# Editing a nanobody against a MerR family regulator

The target is a MerR family transcriptional regulator from Actinomycetota, or possibly one domain of it.

Target sequence: MADDHGDRRRGRDGAVYVISVAAELAGMHPQTLRAYERSGLVSPERSSGNVRRYSDADVERLHQIQDLTSQGLNLIGVKMVLELRGRLAAAQQRIARLESELERMADRLRDEVAAAHREHRHELVPVSRGAIEIWRKYDR

Starting nanobody, numbered sequentially along its chain: QVQLVESGGGLVQAGGSLRLSCAASGFTVLNYPMYWYRQAPGKEREWVAAILAGSGITEYADSVKGRFTISRDNAKNTVYLQMNSLKPEDTAVYYCYVNKGSKYWGQGTQVTVSA

Computed backbone of the complex, before any changes:
């Protein structure tokens, strides 16, 4: 039994859609969604009442399945493409995080080098000037 | 243009068999989930069977499991519904259906099962 009045938003990533609503959003029949779940193509969450809940991401995945089959891929091929897309996205996120960390480290090193140059310059100047001033005072 | 044409309906005694055909044009049946629905007089149209895109995976309504078989002939671009052990409750107009951006229905074929 579909319960569209129980459709609660739990944020953007939450599983909020019952099967009847998810099927309508995907342009599919609810039994097709069940078959895709059994085939491992979608993995909706289950509420405490053992009721399937689909997220916005699940609905997008259903659209991707239809797009790929409409191009002639069989379901094994669809599963492989979707897995590869997920791995690619994860790798891209990891690269972005590492690049950001490297930039932070480069900035920190640059600041430390600049600070070291300022301190080196000050130590040399005061020591030399102090010794010269003492010598000049008695020269004249 | 998407078109679905059902055939094979008729009058049959309870316990008998019929095979319905849905000849499709304007798209490849293998590439989309294909469905059979039925509508008895005075009732809402109900889902009967599905065959998934890109596979031989099928699904059935509980009322027809074990008696009906959906299949596909990709060379003929045709979907079939083999109906065995028919009951008077199976009397309905049977429709072929696909969602390809829009919802497309065939004209329907009448199945009448006499007691």
């Amino acid at each position: 039994m579909a319960d569209d009045h129980g459709d609660r938003r739990r944020g953007r990533d939450g599983a909020v859609y019952v099967i009847s609503v998810a099927a309508e959003l995907a342009g599919m029949h609810p039994q097709t969604l069940r078959a895709y779940e059994r085939s491992g193509l979608v993995s909706p969450e289950r509420s405490s009442g053992n009721v399937r809940r689909y997220s916005d991401a699940d609905v997008e995945r259903l659209h991707q399945i239809q797009d790929l089959t409409s191009q002639g891929l069989n379901l094994i091929g669809v599963k492989m493409v979707l897995e590869l897309r997920g791995r690619l996205a994860a790798a891209q996120q990891r690269i972005a995080r590492l690049e950001s960390e490297l930039e932070r480290m480069a900035d920190r090193l640059r600041d430390e080098v600049a600070a070291a140059h300022r301190e080196h310059r000050h130590e040399l100047v005061p020591v030399s000037r102090g010794a010269i001033e003492i010598w000049r005072k008695y020269d004249r | 243009q998407v078109q679905l044409v059902e055939s094979g309906g008729g009058l049959v005694q309870a316990g008998g068999s019929l095979r319905l055909s849905c000849a499709a044009s304007g798209f490849t049946v293998l590439n989309y989930p294909m469905y059979w629905y039925r509508q008895a007089p005075g009732k809402e149209r109900e889902w009967v069977a599905a065959i998934l895109a890109g596979s031989g995976i099928t699904e059935y309504a509980d009322s027809v499991k074990g008696r009906f078989t959906i299949s596909r002939d990709n060379a003929k671009n045709t979907v079939y519904l083999q109906m065995n052990s028919l009951k008077p409750e199976d009397t309905a107009v049977y429709y072929c259906y696909v969602n390809k951006g829009s919802k497309y229905w065939g004209q329907g074929t009448q199945v009448t099962v006499s007691a």

All structures and binding changes here are computed rather than measured, and reflect how a model judges each variant's interface.

## The three binding loops

The starting design is the first template. Its Gly54, in CDR2, forms a backbone-to-backbone hydrogen bond with target Leu75, and its Asn99, in CDR3, bonds to the backbone of target Gly27. Is the binder weaker or stronger with G54A+N99L?

Much weaker, by prediction, and the model cannot place it reliably. Leucine cannot make asparagine's side-chain hydrogen bond, and alanine may disturb CDR2, so either edit could be responsible.

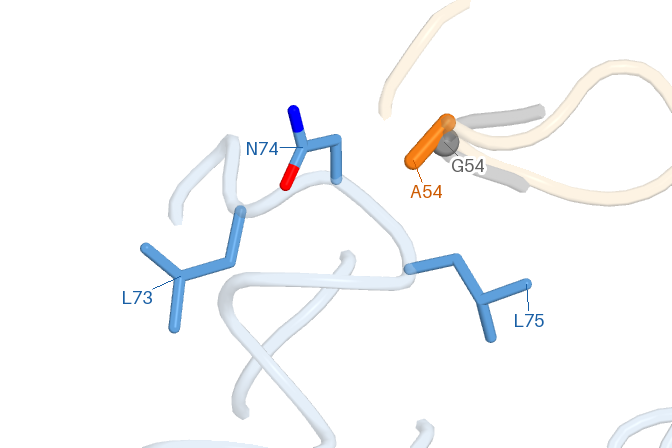
G54A near target Leu73, Asn74 and Leu75, with the old side chain gray, the new one orange and target residues blue. In every panel, a dashed line is a polar contact in that particular model; the text goes by what most predictions agree on, which may be fewer bonds.

In CDR1, binder Asn31 hydrogen-bonds with target Thr69 and Ser70, while binder Tyr35 rests on target His29 and bonds to its backbone and to target Thr32. Does N31R+Y35L favor or disfavor binding?

It heavily disfavors predicted binding, leaving no dependable complex. Leucine lacks tyrosine's hydroxyl, and arginine may be too long to reproduce asparagine's close contacts.

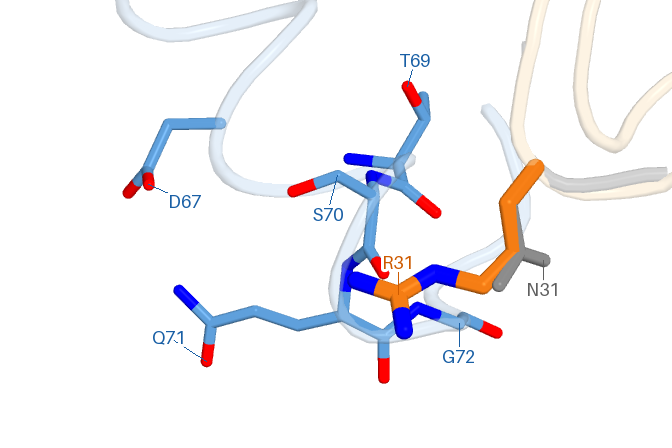
N31R near target Thr69, Ser70 and Gln71.

This round makes G54Y alone, where the binder's backbone meets that of target Leu75. Is it true that variant and template bind about equally?

No, the variant is predicted to bind far worse, and its placement is uncertain. A rigid aromatic ring probably does not fit so near the target's backbone.

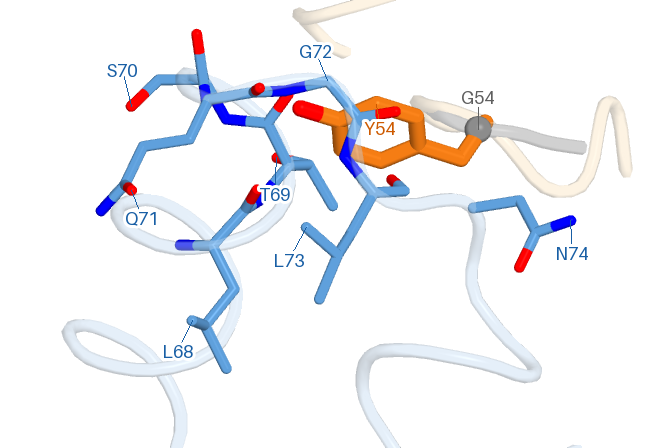
G54Y near target Thr69, Gly72, Leu73 and Asn74.

## Around the target helix bearing Thr32 and Arg38

Binder Leu52, in CDR2, lies against target Thr32, Ala35, Tyr36 and Leu75. True or false: L52I strengthens binding?

True, predicted binding improves, and this variant becomes the template. Ile52 keeps the contacts with target Thr32, Ala35 and Tyr36 but leaves Leu75. The contacts alone do not explain the gain; branching nearer the backbone may steady the loop or suit the helix surface.

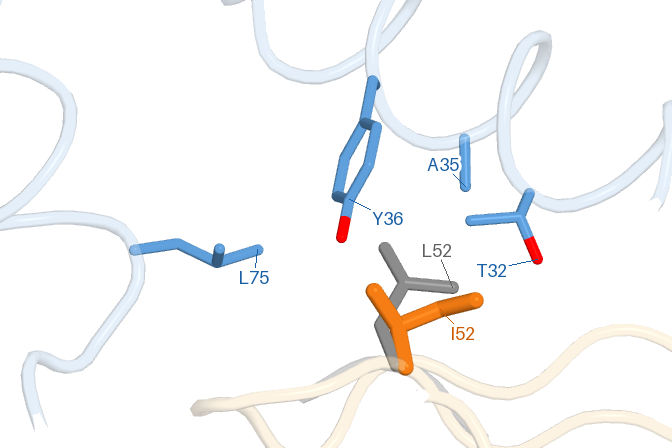
L52I among target Thr32, Ala35, Tyr36 and Leu75.

Binder Glu59, in CDR2, touches target Gln31 and Ala35 and forms a salt bridge with target Arg38. Binder Tyr35 still bonds to target His29 and Thr32. Would Y35W+E59R give a stronger or weaker binder?

A far weaker one in the model, with no trustworthy arrangement. Arginine would put like charges together at target Arg38, and tryptophan trades a bonding hydroxyl for bulk. Either may hurt.

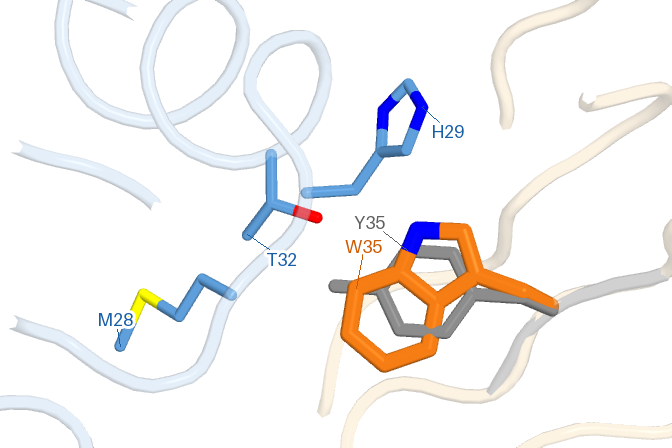
Y35W near target Met28, His29 and Thr32.

## The target loops at Gly27 and Leu73

The template's Gly54 retains its backbone bond to target Leu75, while its Asn99 now simply touches target Gly27. Would passing over G54N+N99H mean missing a better binder?

No, it is expected to bind about the same, so the template stays. Binder Asn54 hydrogen-bonds to the backbones of target Thr69 and Leu73 and nestles against target Gly72, Leu73 and Asn74. Binder His99 bonds to target Gly27's backbone, and binder Tyr37 gains a bond to target His29.

Losses may offset these gains: binder Asn31 gives up a backbone bond to target Gln66, binder Glu59 leaves target Gln31, and binder Lys103 loses its salt bridge with target Glu24.

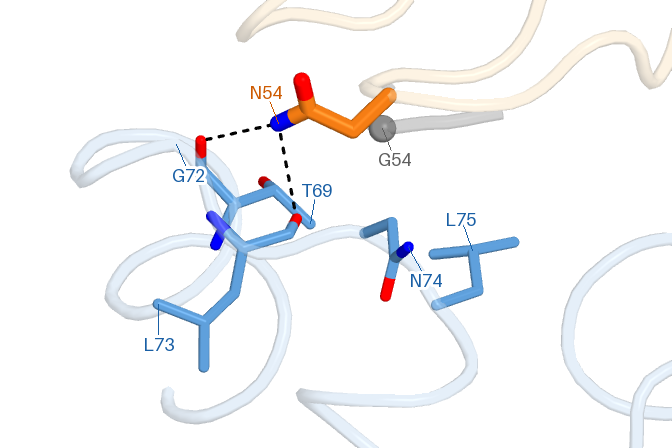
G54N near target Thr69, Gly72, Leu73 and Asn74.

## CDR1 and CDR2 against the target helices

Binder Pro33, in CDR1, touches target Thr32, and binder Glu59 pairs with target Arg38. Weaker or stronger: the binder with P33E+E59D?

Predicted binding is much weaker, with no settled position. Aspartate keeps the charge but may fall short of the arginine, while replacing proline may loosen CDR1.

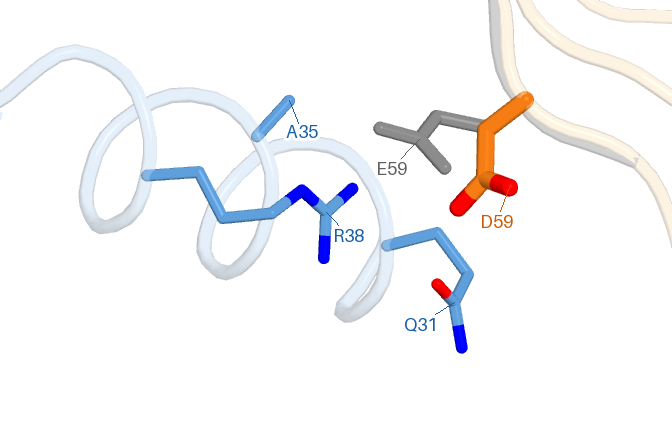
E59D near target Gln31, Ala35 and Arg38.

Binder Tyr32, in CDR1, leans on target Gln66 and Ser70. Y32N+E59G replaces both this ring and the glutamate paired with target Arg38. Does that favor binding or work against it?

It works strongly against modelled binding, and no reliable contacts emerge. Glycine cannot form the salt bridge, and asparagine probably covers less of the helix than tyrosine. Their effects cannot be separated here.

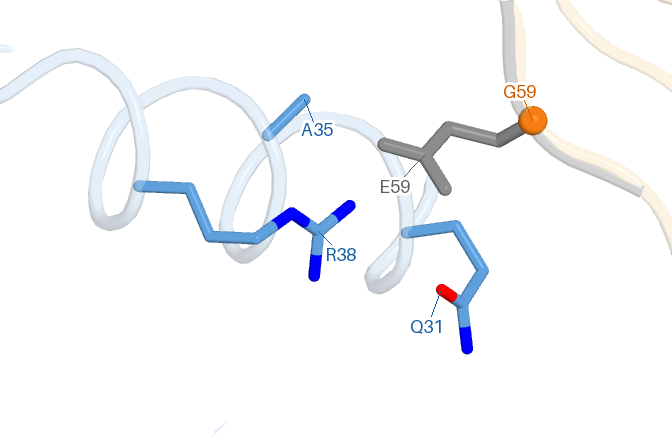
E59G near target Gln31, Ala35 and Arg38.

Binder Asn31 bonds with target Gln66, Thr69 and Ser70, and binder Tyr32 rests on the same helix. True or false: N31L+Y32A binds about as well as the template?

False, its computed binding is far worse, with no convincing fit. Losing an amide and an aromatic ring together probably weakens CDR1's hold on this polar patch.

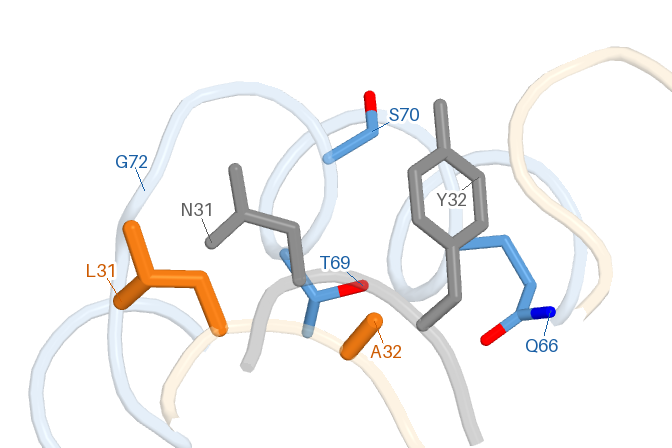
N31L+Y32A near target Gln66, Thr69, Ser70 and Gly72.

Binder Ala53, in CDR2, touches target Thr69, while binder Tyr35 links target His29 and Thr32. Is it true that Y35L+A53Y strengthens binding?

No, predicted binding falls steeply and the complex becomes uncertain. The pair removes a hydrogen-bonding ring at one site and may crowd the other.

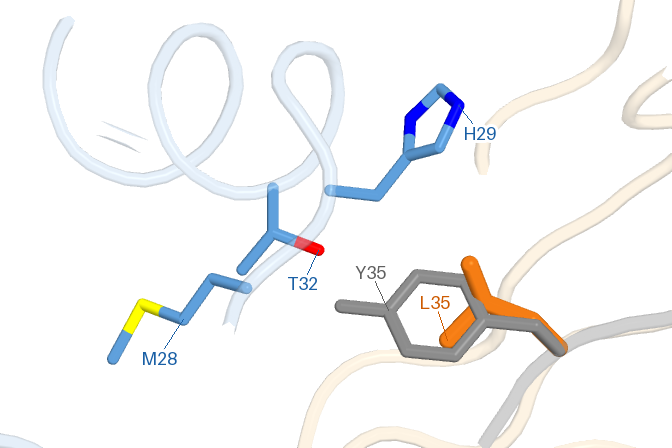
Y35L near target Met28, His29 and Thr32.

Y35T+A53I alters those same contacts with target His29, Thr32 and Thr69. Would you call the result a stronger or weaker binder?

Far weaker, according to the model, which finds no secure placement. Threonine has a hydroxyl but probably lacks tyrosine's reach, and isoleucine may be too bulky for alanine's space.

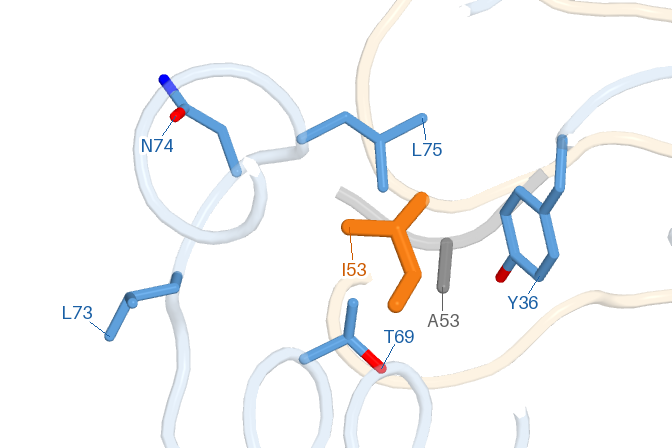
A53I near target Tyr36, Thr69 and Leu75.

## The target surface between Tyr36 and Asn74

Binder Pro33 and Ile52 both touch target Thr32, and the isoleucine also meets target Ala35 and Tyr36. Would dropping P33N+I52A mean losing a better binder?

No, expected binding declines sharply, with no clear binding geometry. Alanine may leave a gap against the helix, though this round does not isolate either edit.

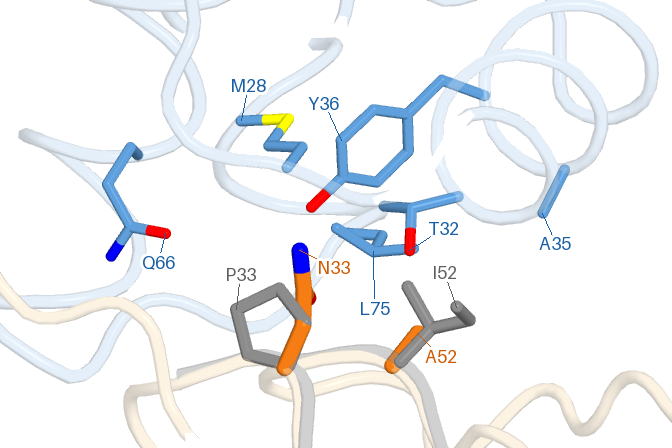
P33N+I52A near target Thr32, Ala35 and Tyr36.

G54F puts a nonpolar ring on the binder residue whose backbone bonds to target Leu75. Is binding weaker or stronger?

Much weaker in the prediction, and the binder's position is unresolved. Since tyrosine fares similarly and asparagine can be accommodated, the likely trouble is aromatic bulk without an amide to bond to the target's backbone.

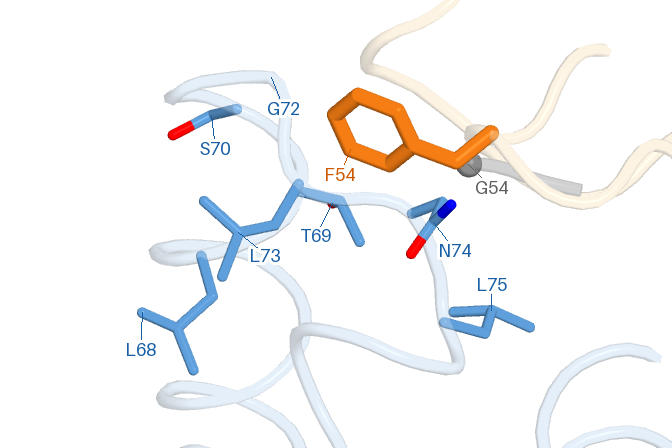
G54F near target Thr69, Leu73, Asn74 and Leu75.

I52W enlarges the binder side chain lying on target Thr32, Ala35 and Tyr36. Does it help or hinder binding?

It greatly hinders modelled binding, yielding no credible complex. This patch accepts leucine and isoleucine, so tryptophan is probably too large.

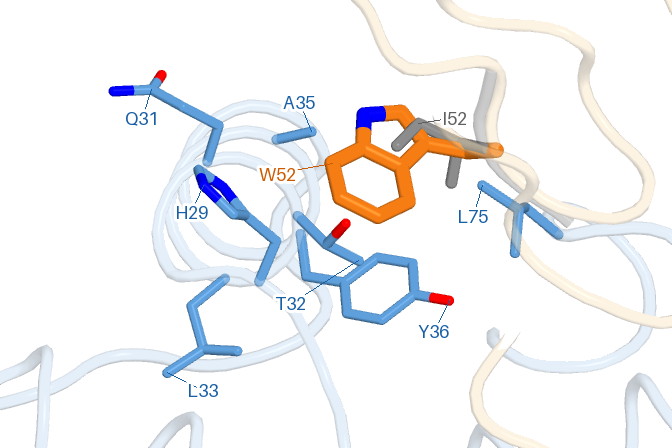
I52W near target Thr32, Ala35, Tyr36 and Leu75.

Binder Pro33 sits against target Thr32, and binder Gly54 bonds to target Leu75's backbone. True or false: the P33N+G54N variant and the template bind about equally?

False, the variant is predicted to bind better and becomes the template. Binder Asn33 hydrogen-bonds to target Tyr36. Binder Asn54 again bonds to the backbones of target Thr69 and Leu73 and touches target Gly72 through Asn74.

Meanwhile, binder Asn31 loses its bond to target Gln66 and its packing against Thr69, and binder Ile52 leaves target Ala35. The new hydrogen bonds plausibly outweigh these losses. Neither edit is tried alone, so the credit belongs to the pair.

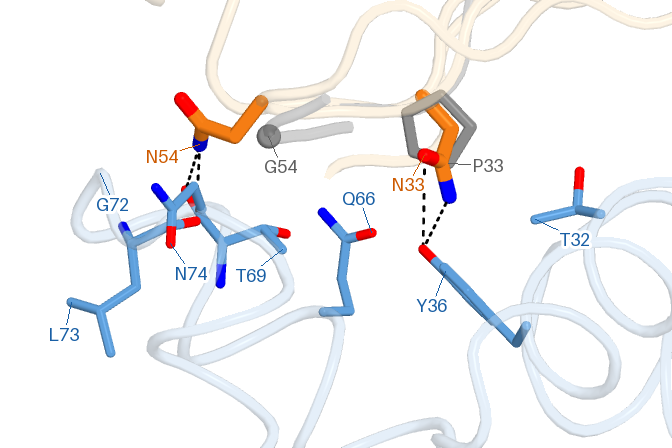
P33N+G54N near target Thr32, Tyr36, Thr69 and Leu73.

## The whole interface

The best design overall carries P33N+L52I+G54N. It is predicted to bind far better than the start, with moderate confidence in its modelled interface.

Final sequence: QVQLVESGGGLVQAGGSLRLSCAASGFTVLNYNMYWYRQAPGKEREWVAAIIANSGITEYADSVKGRFTISRDNAKNTVYLQMNSLKPEDTAVYYCYVNKGSKYWGQGTQVTVSA

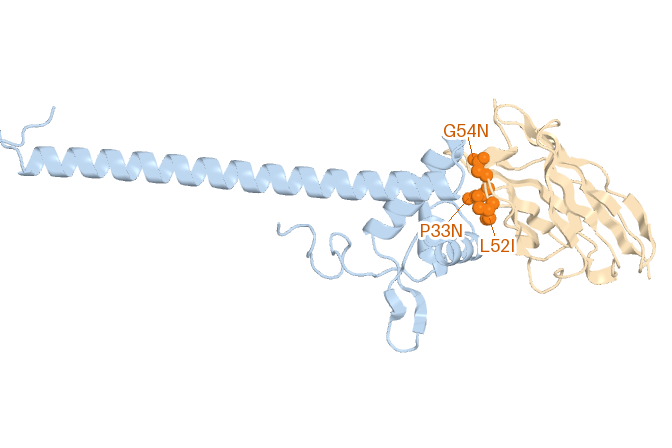
The final complex, with the target pale blue, the binder pale orange and side chains that differ from the start as orange spheres.

The predictions favor a medium-sized aliphatic residue at binder position 52, isoleucine over leucine, against target Thr32 and Tyr36. They also favor asparagines together at binder positions 33 and 54, bonding to target Tyr36 and to backbone at Thr69 and Leu73.

They support keeping binder Asn31 and Tyr32 on target Ser70, binder Tyr35 on target His29 and Thr32, a small binder Ala53 beside target Thr69, and an acidic binder Glu59 opposite target Arg38, although that evidence comes only from paired edits. The binder's Trp47, Ser55 and Lys103 also make contact but are never varied.

The clearest predicted liabilities are large aromatic side chains at binder positions 52 and 54, where this target appears to prefer compact shapes and, at 54, an amide within reach of its backbone.